# Side-chain changes in a minibinder against a HIT domain-containing protein

The target is a HIT domain-containing protein: MPRSCPFCELNWDQLRIVHSVPGDRDNYAIIHPLNPVTEGHLLVIPAHHWKSAGDNPWVAGEAMTVAANYIEDREMEANIITSIGEAATQSVFHLHIHIVPRREGDGLHLPWTNQPRGDHHSV

The starting minibinder is: MDKEKGRELIARLEATADSLEDFRKFVADLDANKDAYAALLGLDEEDKKDFLRLVAFLKEKSKENLSPQFLRGYVEQGLDMLRYIFGV

In silico complex, binder last:
Amino acid sequence: MPRSCPFCELNWDQLRIVHSVPGDRDNYAIIHPLNPVTEGHLLVIPAHHWKSAGDNPWVAGEAMTVAANYIEDREMEANIITSIGEAATQSVFHLHIHIVPRREGDGLHLPWTNQPRGDHHSV
Amino acid sequence: MDKEKGRELIARLEATADSLEDFRKFVADLDANKDAYAALLGLDEEDKKDFLRLVAFLKEKSKENLSPQFLRGYVEQGLDMLRYIFGV
Repeated sequence: MPRSCPFCELNWDQLRIVHSVPGDRDNYAIIHPLNPVTEGHLLVIPAHHWKSAGDNPWVAGEAMTVAANYIEDREMEANIITSIGEAATQSVFHLHIHIVPRREGDGLHLPWTNQPRGDHHSV
Repeated sequence: MDKEKGRELIARLEATADSLEDFRKFVADLDANKDAYAALLGLDEEDKKDFLRLVAFLKEKSKENLSPQFLRGYVEQGLDMLRYIFGV
């Protein structure tokens, strides 16, 4: 295990923070991820240890608002993505919302874009 | 390091989760005596660094007028760090 949760506010001094945004249910930071998937990839994280969006949907809603405002203020096109659970590839169990900037021809895939279906008829 | 004294410190912090006054008293004691606590707990240099970071964090938060939700959240973060330091 890591020594402590990397996204809890206690450890924010070890993160590359763009800035902090206060909220009603929690406080939020916008940070640079360690391994961005594209230029401008950011995370929005709450200060307290909520395991996922399902753990506190109200905090998740405020975090979504932070992400949406960031994107809109910069006139960006982006996906806003959060995962709940290991099957959805969540590996840090502290709520985080990805801001993934999109560009024509960027090669990034979504579940509905040109993916082979795993669907076959059981015989 | 002294895991039994670590568990005692953890229990003391946990007991403050429902009282901002108790939390502030605990943190004031911890901050005023942080070097003595680190020595008594037998912390090596890396664990002492983490412990002092925790003390500074809790001291900063104890100055705020925390709602019950925020108080519990910061106590939980403190507990998580102490449990990690002591391996319990």

All structures and binding effects here are computed rather than measured, and the predictions may be mistaken.

## E46W and R53K

Both changes lie in binder helix 3. E46 has no stable target contact, while R53 hydrogen-bonds to the target's L10 backbone and N11 and forms a salt bridge with its D13. The pair is predicted to be tolerated, with affinity about unchanged, and the starting design remains the parent. W46 finds no partner. K53 loses the hydrogen bonds but rests against target L10 and keeps the salt bridge, suggesting that a positive charge suffices here.

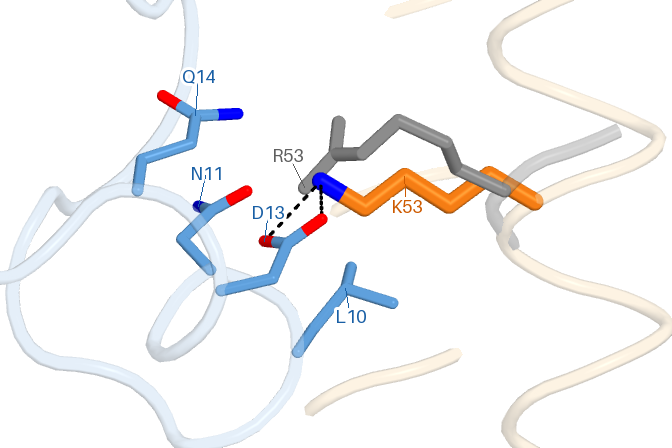
R53K near target L10, N11, D13 and Q14, with the old side chain gray, the new one orange and target residues blue. The close-ups each come from a single predicted structure, whose polar contacts are dashed; the discussion ignores those that don't recur across predictions.

## F57H and Y74E

F57 in binder helix 3 lies against target E9 and L10. Y74 in binder helix 4 touches target E9 and H48 and hydrogen-bonds to the former. Predicted affinity falls sharply. No reliable binding arrangement emerges, perhaps because aromatic surface is lost and the new glutamate repels target E9.

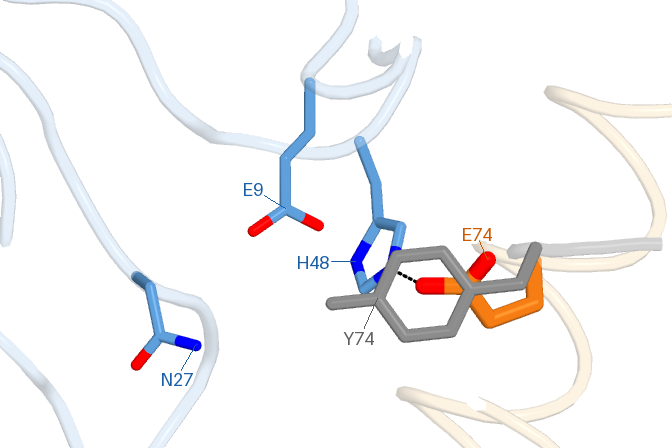
Y74E beside target E9, N27 and H48.

## F70H, Y74N and Q77L

Along binder helix 4, F70 touches target R25, D26 and H48, and Y74 engages target E9 and H48. Binder Q77 touches target C8 and hydrogen-bonds to the target backbone at E9, L10 and A47. The result is a large predicted loss, with the binder's placement uncertain. Leucine cannot make glutamine's hydrogen bonds and asparagine lacks tyrosine's reach, although no single change is isolated.

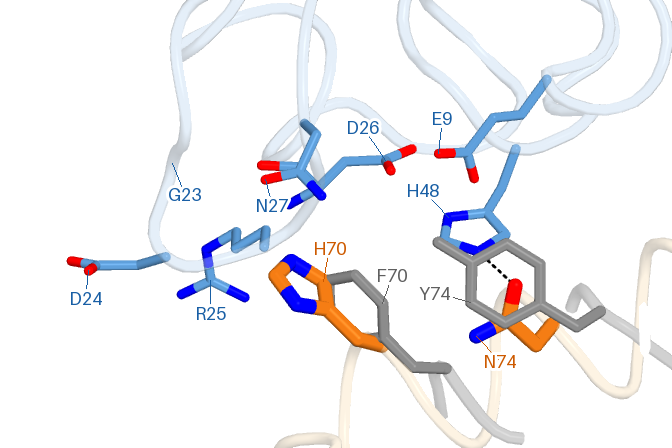
F70H and Y74N with target E9, G23 through N27, and H48.

## D35E, L58F and F70H

Binder D35 in helix 2 and L58 in helix 3 make no lasting target contact, whereas F70 meets target R25, D26 and H48. Predicted affinity increases, and this variant becomes the parent. H70 touches target D26 and hydrogen-bonds to target H48, which also gains a hydrogen bond from binder Q77. A polar ring may suit these polar neighbors, though the other changes could contribute. The previous loss now seems more attributable to Y74N or Q77L.

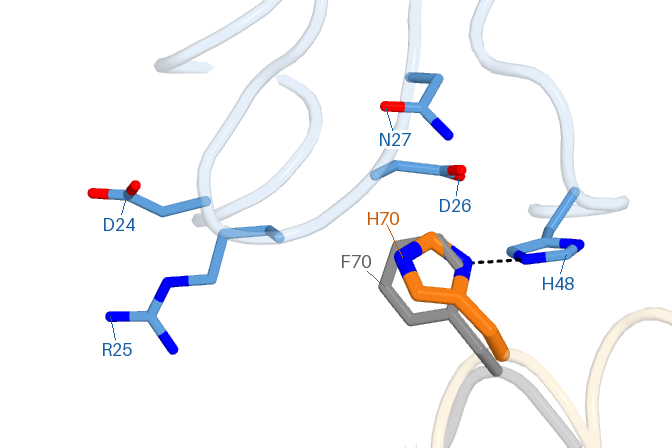
F70H among target D24, R25, D26, N27 and H48.

## L54F and K61R

In binder helix 3, L54 touches target L10 and K61 forms a salt bridge with target E9. The pair is predicted to be severely damaging. The complex cannot be modelled with confidence, but both replacements are bulkier and may fit poorly despite their similar chemistry.

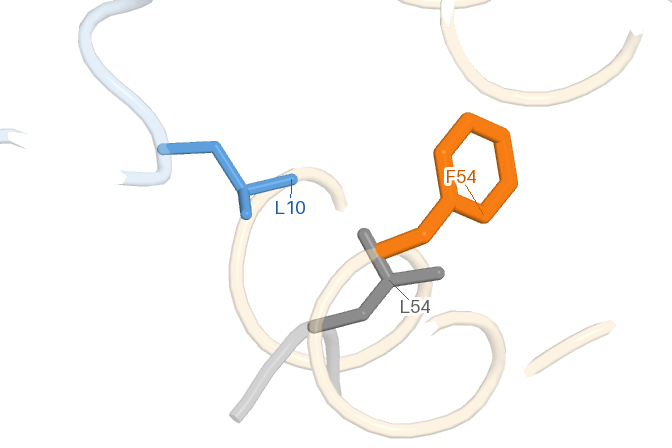
L54F next to target L10.

## Q69R and Y74L

Q69 in binder helix 4 hydrogen-bonds to the backbone of target R25, and Y74 engages target E9 and H48. Predicted affinity decreases greatly, leaving no dependable model of the contacts. Leucine has neither tyrosine's hydroxyl nor its ring, a plausible cause, although Q69R may share responsibility.

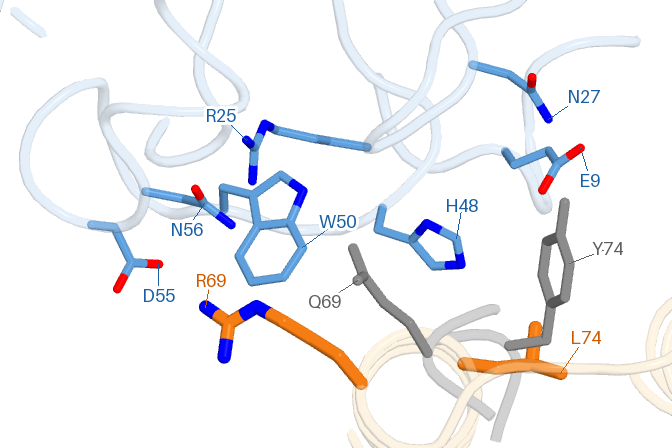
Q69R and Y74L with target residues including E9, R25, H48 and W50.

## F57M and Q77L

Binder F57 covers target E9 and L10, while binder Q77 hydrogen-bonds to the target's backbone and H48. A large predicted loss follows, and the binding geometry is unresolved. Leucine would probably leave the target's backbone groups without a polar partner, and flexible methionine may replace a flat ring poorly.

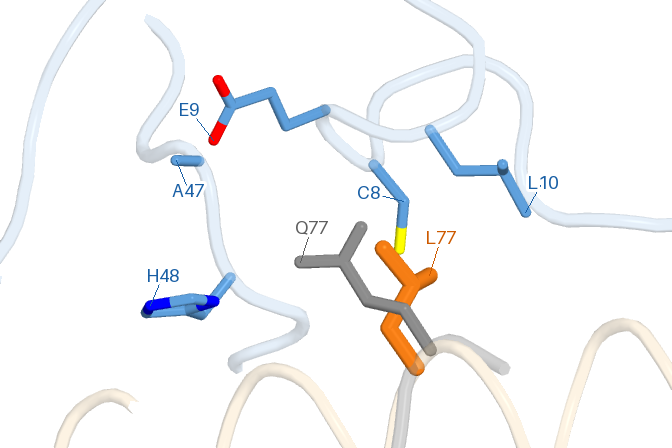
Q77L superimposed on the parent's pose, with target C8, E9, L10, A47 and H48.

## L54Y and F57T

Binder L54 and F57 both contact target L10, and F57 also reaches target E9. Predicted affinity falls steeply. With no trustworthy arrangement to inspect, one can only infer that enlarging one side chain and shortening the other spoils the nonpolar fit around target L10.

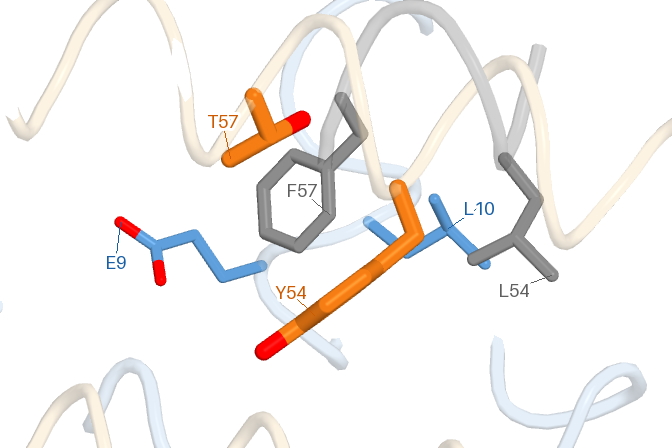
F57T and L54Y beside target E9 and L10.

## E21D and Q69M

E21 in binder helix 2 has no persistent target contact, and binder Q69 hydrogen-bonds to the backbone of target R25. The pair is predicted to be advantageous, and both changes enter the parent. M69 gives up the hydrogen bond and lies against target W50. Methionine pairs well with aromatic rings, which may outweigh a bond that water could also supply, though E21D's share is unknown.

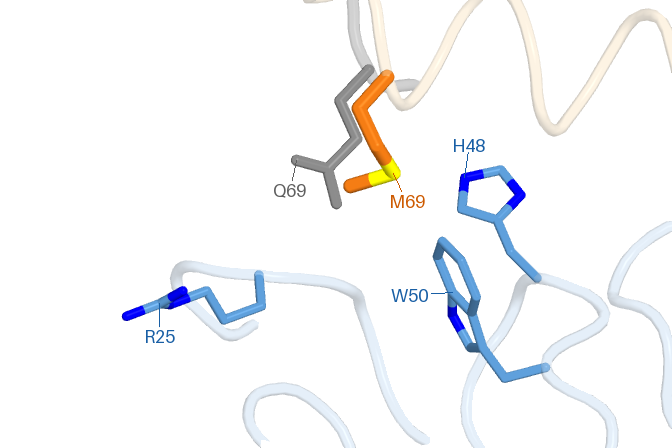
Q69M near target R25, H48 and W50.

## L54I and M81I

Binder L54 and M81 contact target L10 from helices 3 and 4, respectively. The variant brings a large predicted loss. I54 only grazes target L10, while I81 touches target S4 and L10. New contacts from binder E46 and D47 to target R3 do not compensate. Isoleucine branches close to the backbone and may be the less suitable shape here.

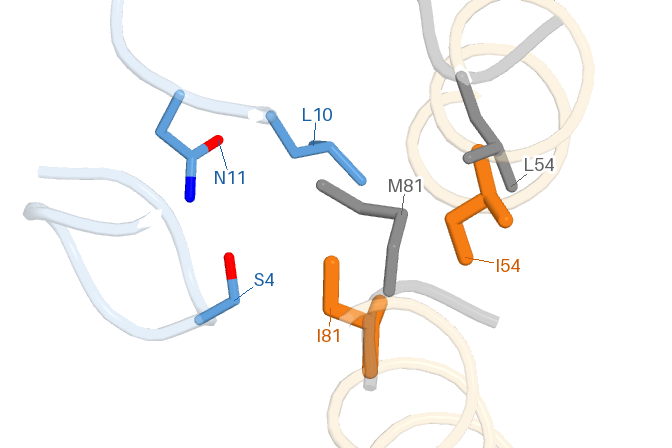
M81I and L54I with target S4, L10 and N11.

## D47N and Y84V

D47 in binder helix 3 has no stable target partner, and Y84 in helix 4 leans on target R3. Predicted affinity rises, making this the new parent. N47 hydrogen-bonds to target R3, V84 still touches that arginine, and binder E46 now joins them. Binder M69 shifts from target W50 to target H48. The smaller valine may let the arginine settle against helix 3, but the two changes' effects cannot be separated.

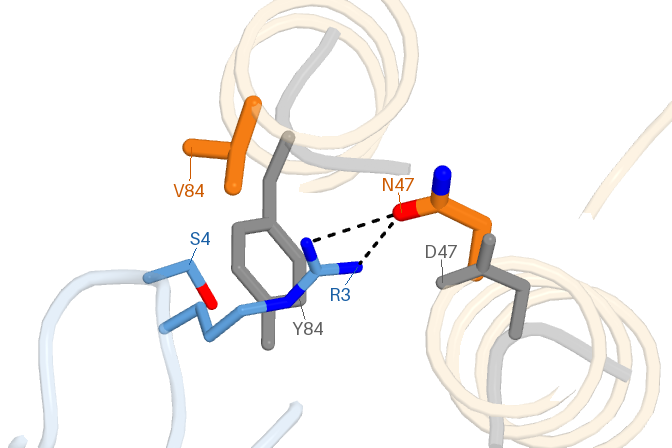
Y84V and D47N beside target R3 and S4.

## Y74E and Q77I

Binder Y74 hydrogen-bonds to target E9, and binder Q77 to the target's backbone and H48. Replacing both is predicted to be highly damaging, and no well-defined complex results. Isoleucine's side chain cannot hydrogen-bond, and glutamate probably brings a like charge near target E9.

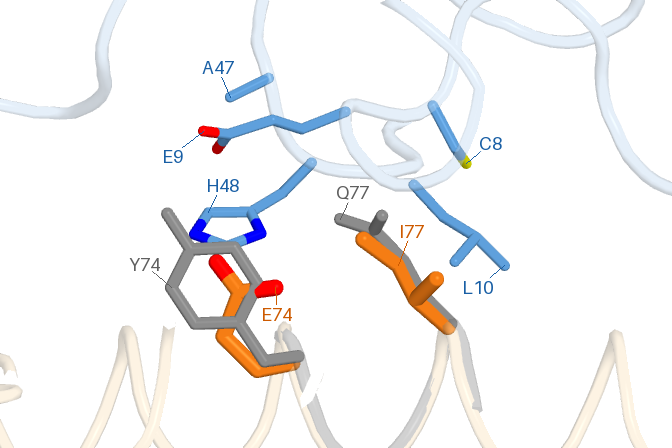
Q77I and Y74E superimposed on the parent's pose, with target C8, E9, L10, A47 and H48.

## N47E and H70R

Binder N47 hydrogen-bonds to target R3, and binder H70 to target H48. Predicted affinity decreases sharply. R70 still touches target H48 and makes a backbone hydrogen bond to it. E47, however, finds no steady partner, and binder E46 and D50 lose their salt bridges to target R3. That disruption may outweigh the new packing against target S4, Q14 and W50. An added acid near an arginine does not guarantee a salt bridge.

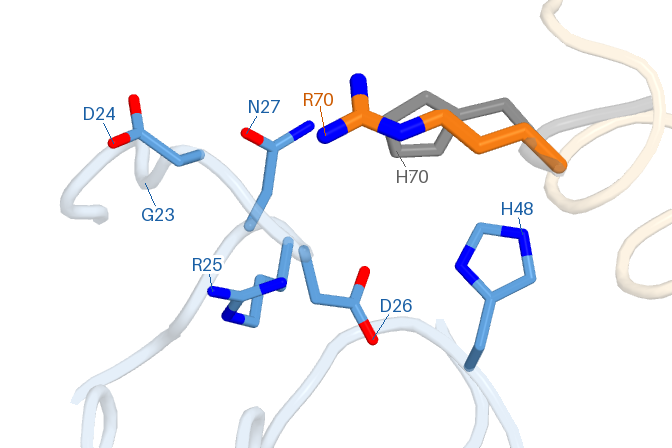
H70R with target G23 through N27 and H48.

## R53L and I85Y

Binder R53 bonds to target L10, N11 and D13, while I85 in binder helix 4 only brushes target R3. The predicted loss is large, and the new contacts cannot be assigned reliably. Unlike the tolerated lysine, leucine removes the charge that pairs with target D13. The bulk of Y85 may also interfere.

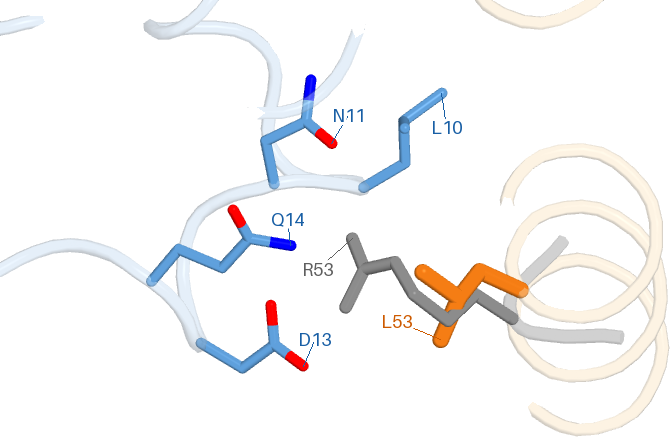
R53L near target L10, N11, D13 and Q14.

## E46K and K61R

In the current parent, E46 lies against target R3 and forms a salt bridge with it, while K61 pairs with target E9. Predicted affinity falls far below the parent's. K46 still touches target R3 but sets positive charge against positive charge, and R61 scarcely contacts target E9. Repulsion and the lost salt bridges are the likely causes.

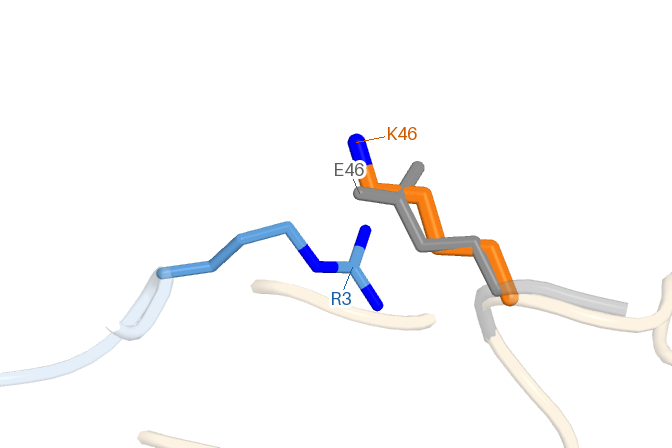
E46K beside target R3.

## H70S and Q77Y

Binder H70 and Q77 both hydrogen-bond to target H48, and Q77 also holds the target backbone. The changes are predicted to be very damaging, with no convincing placement of the binder. Serine may be too short to reach its partner, and tyrosine too large for glutamine's site.

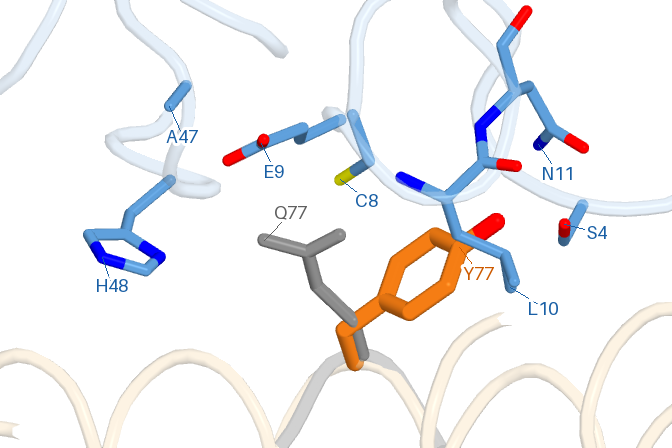
Q77Y superimposed on the parent's pose, with target S4, C8 through N11, A47 and H48.

## D80K, V84Y and I85T

In binder helix 4, D80 has no lasting target contact, V84 rests on target R3, and I85 just grazes it. Together the changes give a large predicted loss. K80 touches target H49, Y84 touches target P2 and R3, and T85 has no stable partner. Binder M69 regains target W50, but binder E46 loses its hold on target R3. This fits the idea that tyrosine hinders that pairing, without isolating it as the cause.

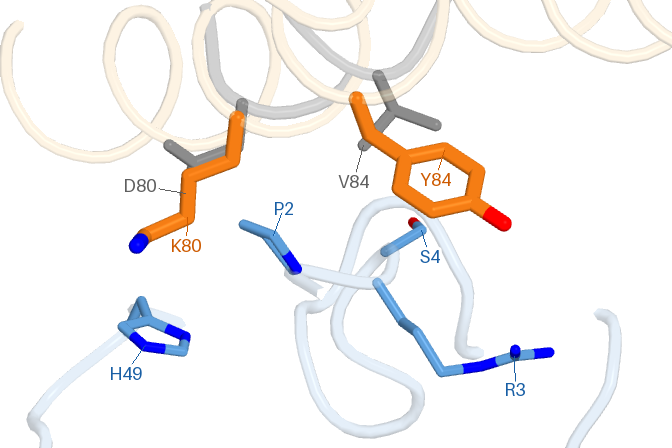
V84Y and D80K with target P2, R3, S4 and H49.

## F57L and D80E

Binder F57 lies across target E9 and L10, while binder D80 makes no consistent contact. Predicted affinity decreases greatly, and the binding mode becomes uncertain. Every replacement of F57 accompanies a large loss, suggesting that the phenyl ring matters, although each comes with another change.

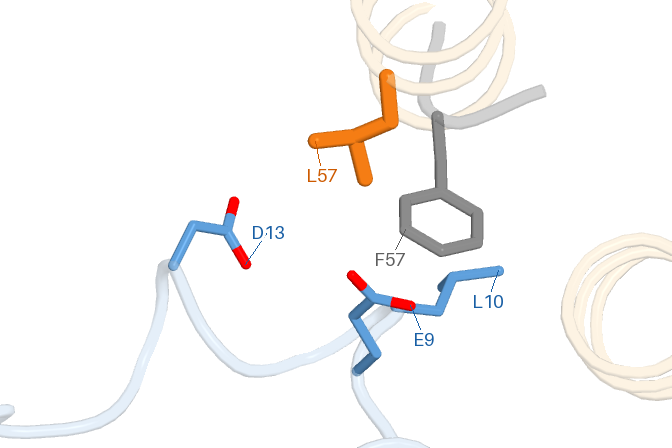
F57L near target E9, L10 and D13.

## The final design and what the target wants

The best design carries E21D, D35E, D47N, L58F, Q69M, F70H and Y84V. Its interface is modelled with confidence, and its predicted gain over the start is large. Contacts do not explain any contribution from E21D, D35E or L58F.

Its sequence is: MDKEKGRELIARLEATADSLDDFRKFVADLDANKEAYAALLGLDEENKKDFLRLVAFFKEKSKENLSPMHLRGYVEQGLDMLRVIFGV

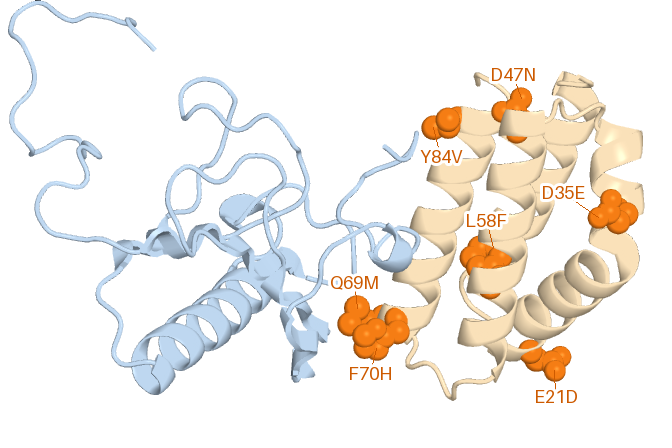
The final complex, with the target pale blue, the binder pale orange and side chains that differ from the start as orange spheres.

The predictions favor a binder that holds the target's C8 to L10 loop segment and H48 with helices 3 and 4. Binder L54, F57 and M81 give target L10 a nonpolar surround, Y74 offers target E9 a ring and a hydroxyl, and the amide of Q77 bonds to the target backbone. Positive side chains meet the target's acids: arginine or lysine at binder position 53 for target D13, and lysine at 61 for target E9.

The predicted gains involve the edges of this core. Near target H48, the favored binder residues are methionine at 69 and histidine at 70. Around target R3, they are acids at 46 and 50, a neutral amide at 47 and a small nonpolar residue at 84.

Because the changes come in groups, each preference is an inference. The predictions nonetheless argue against reshaping the side chains around target L10, replacing binder Y74 or Q77, lengthening binder K61 to arginine, or placing like charges beside target R3 or E9.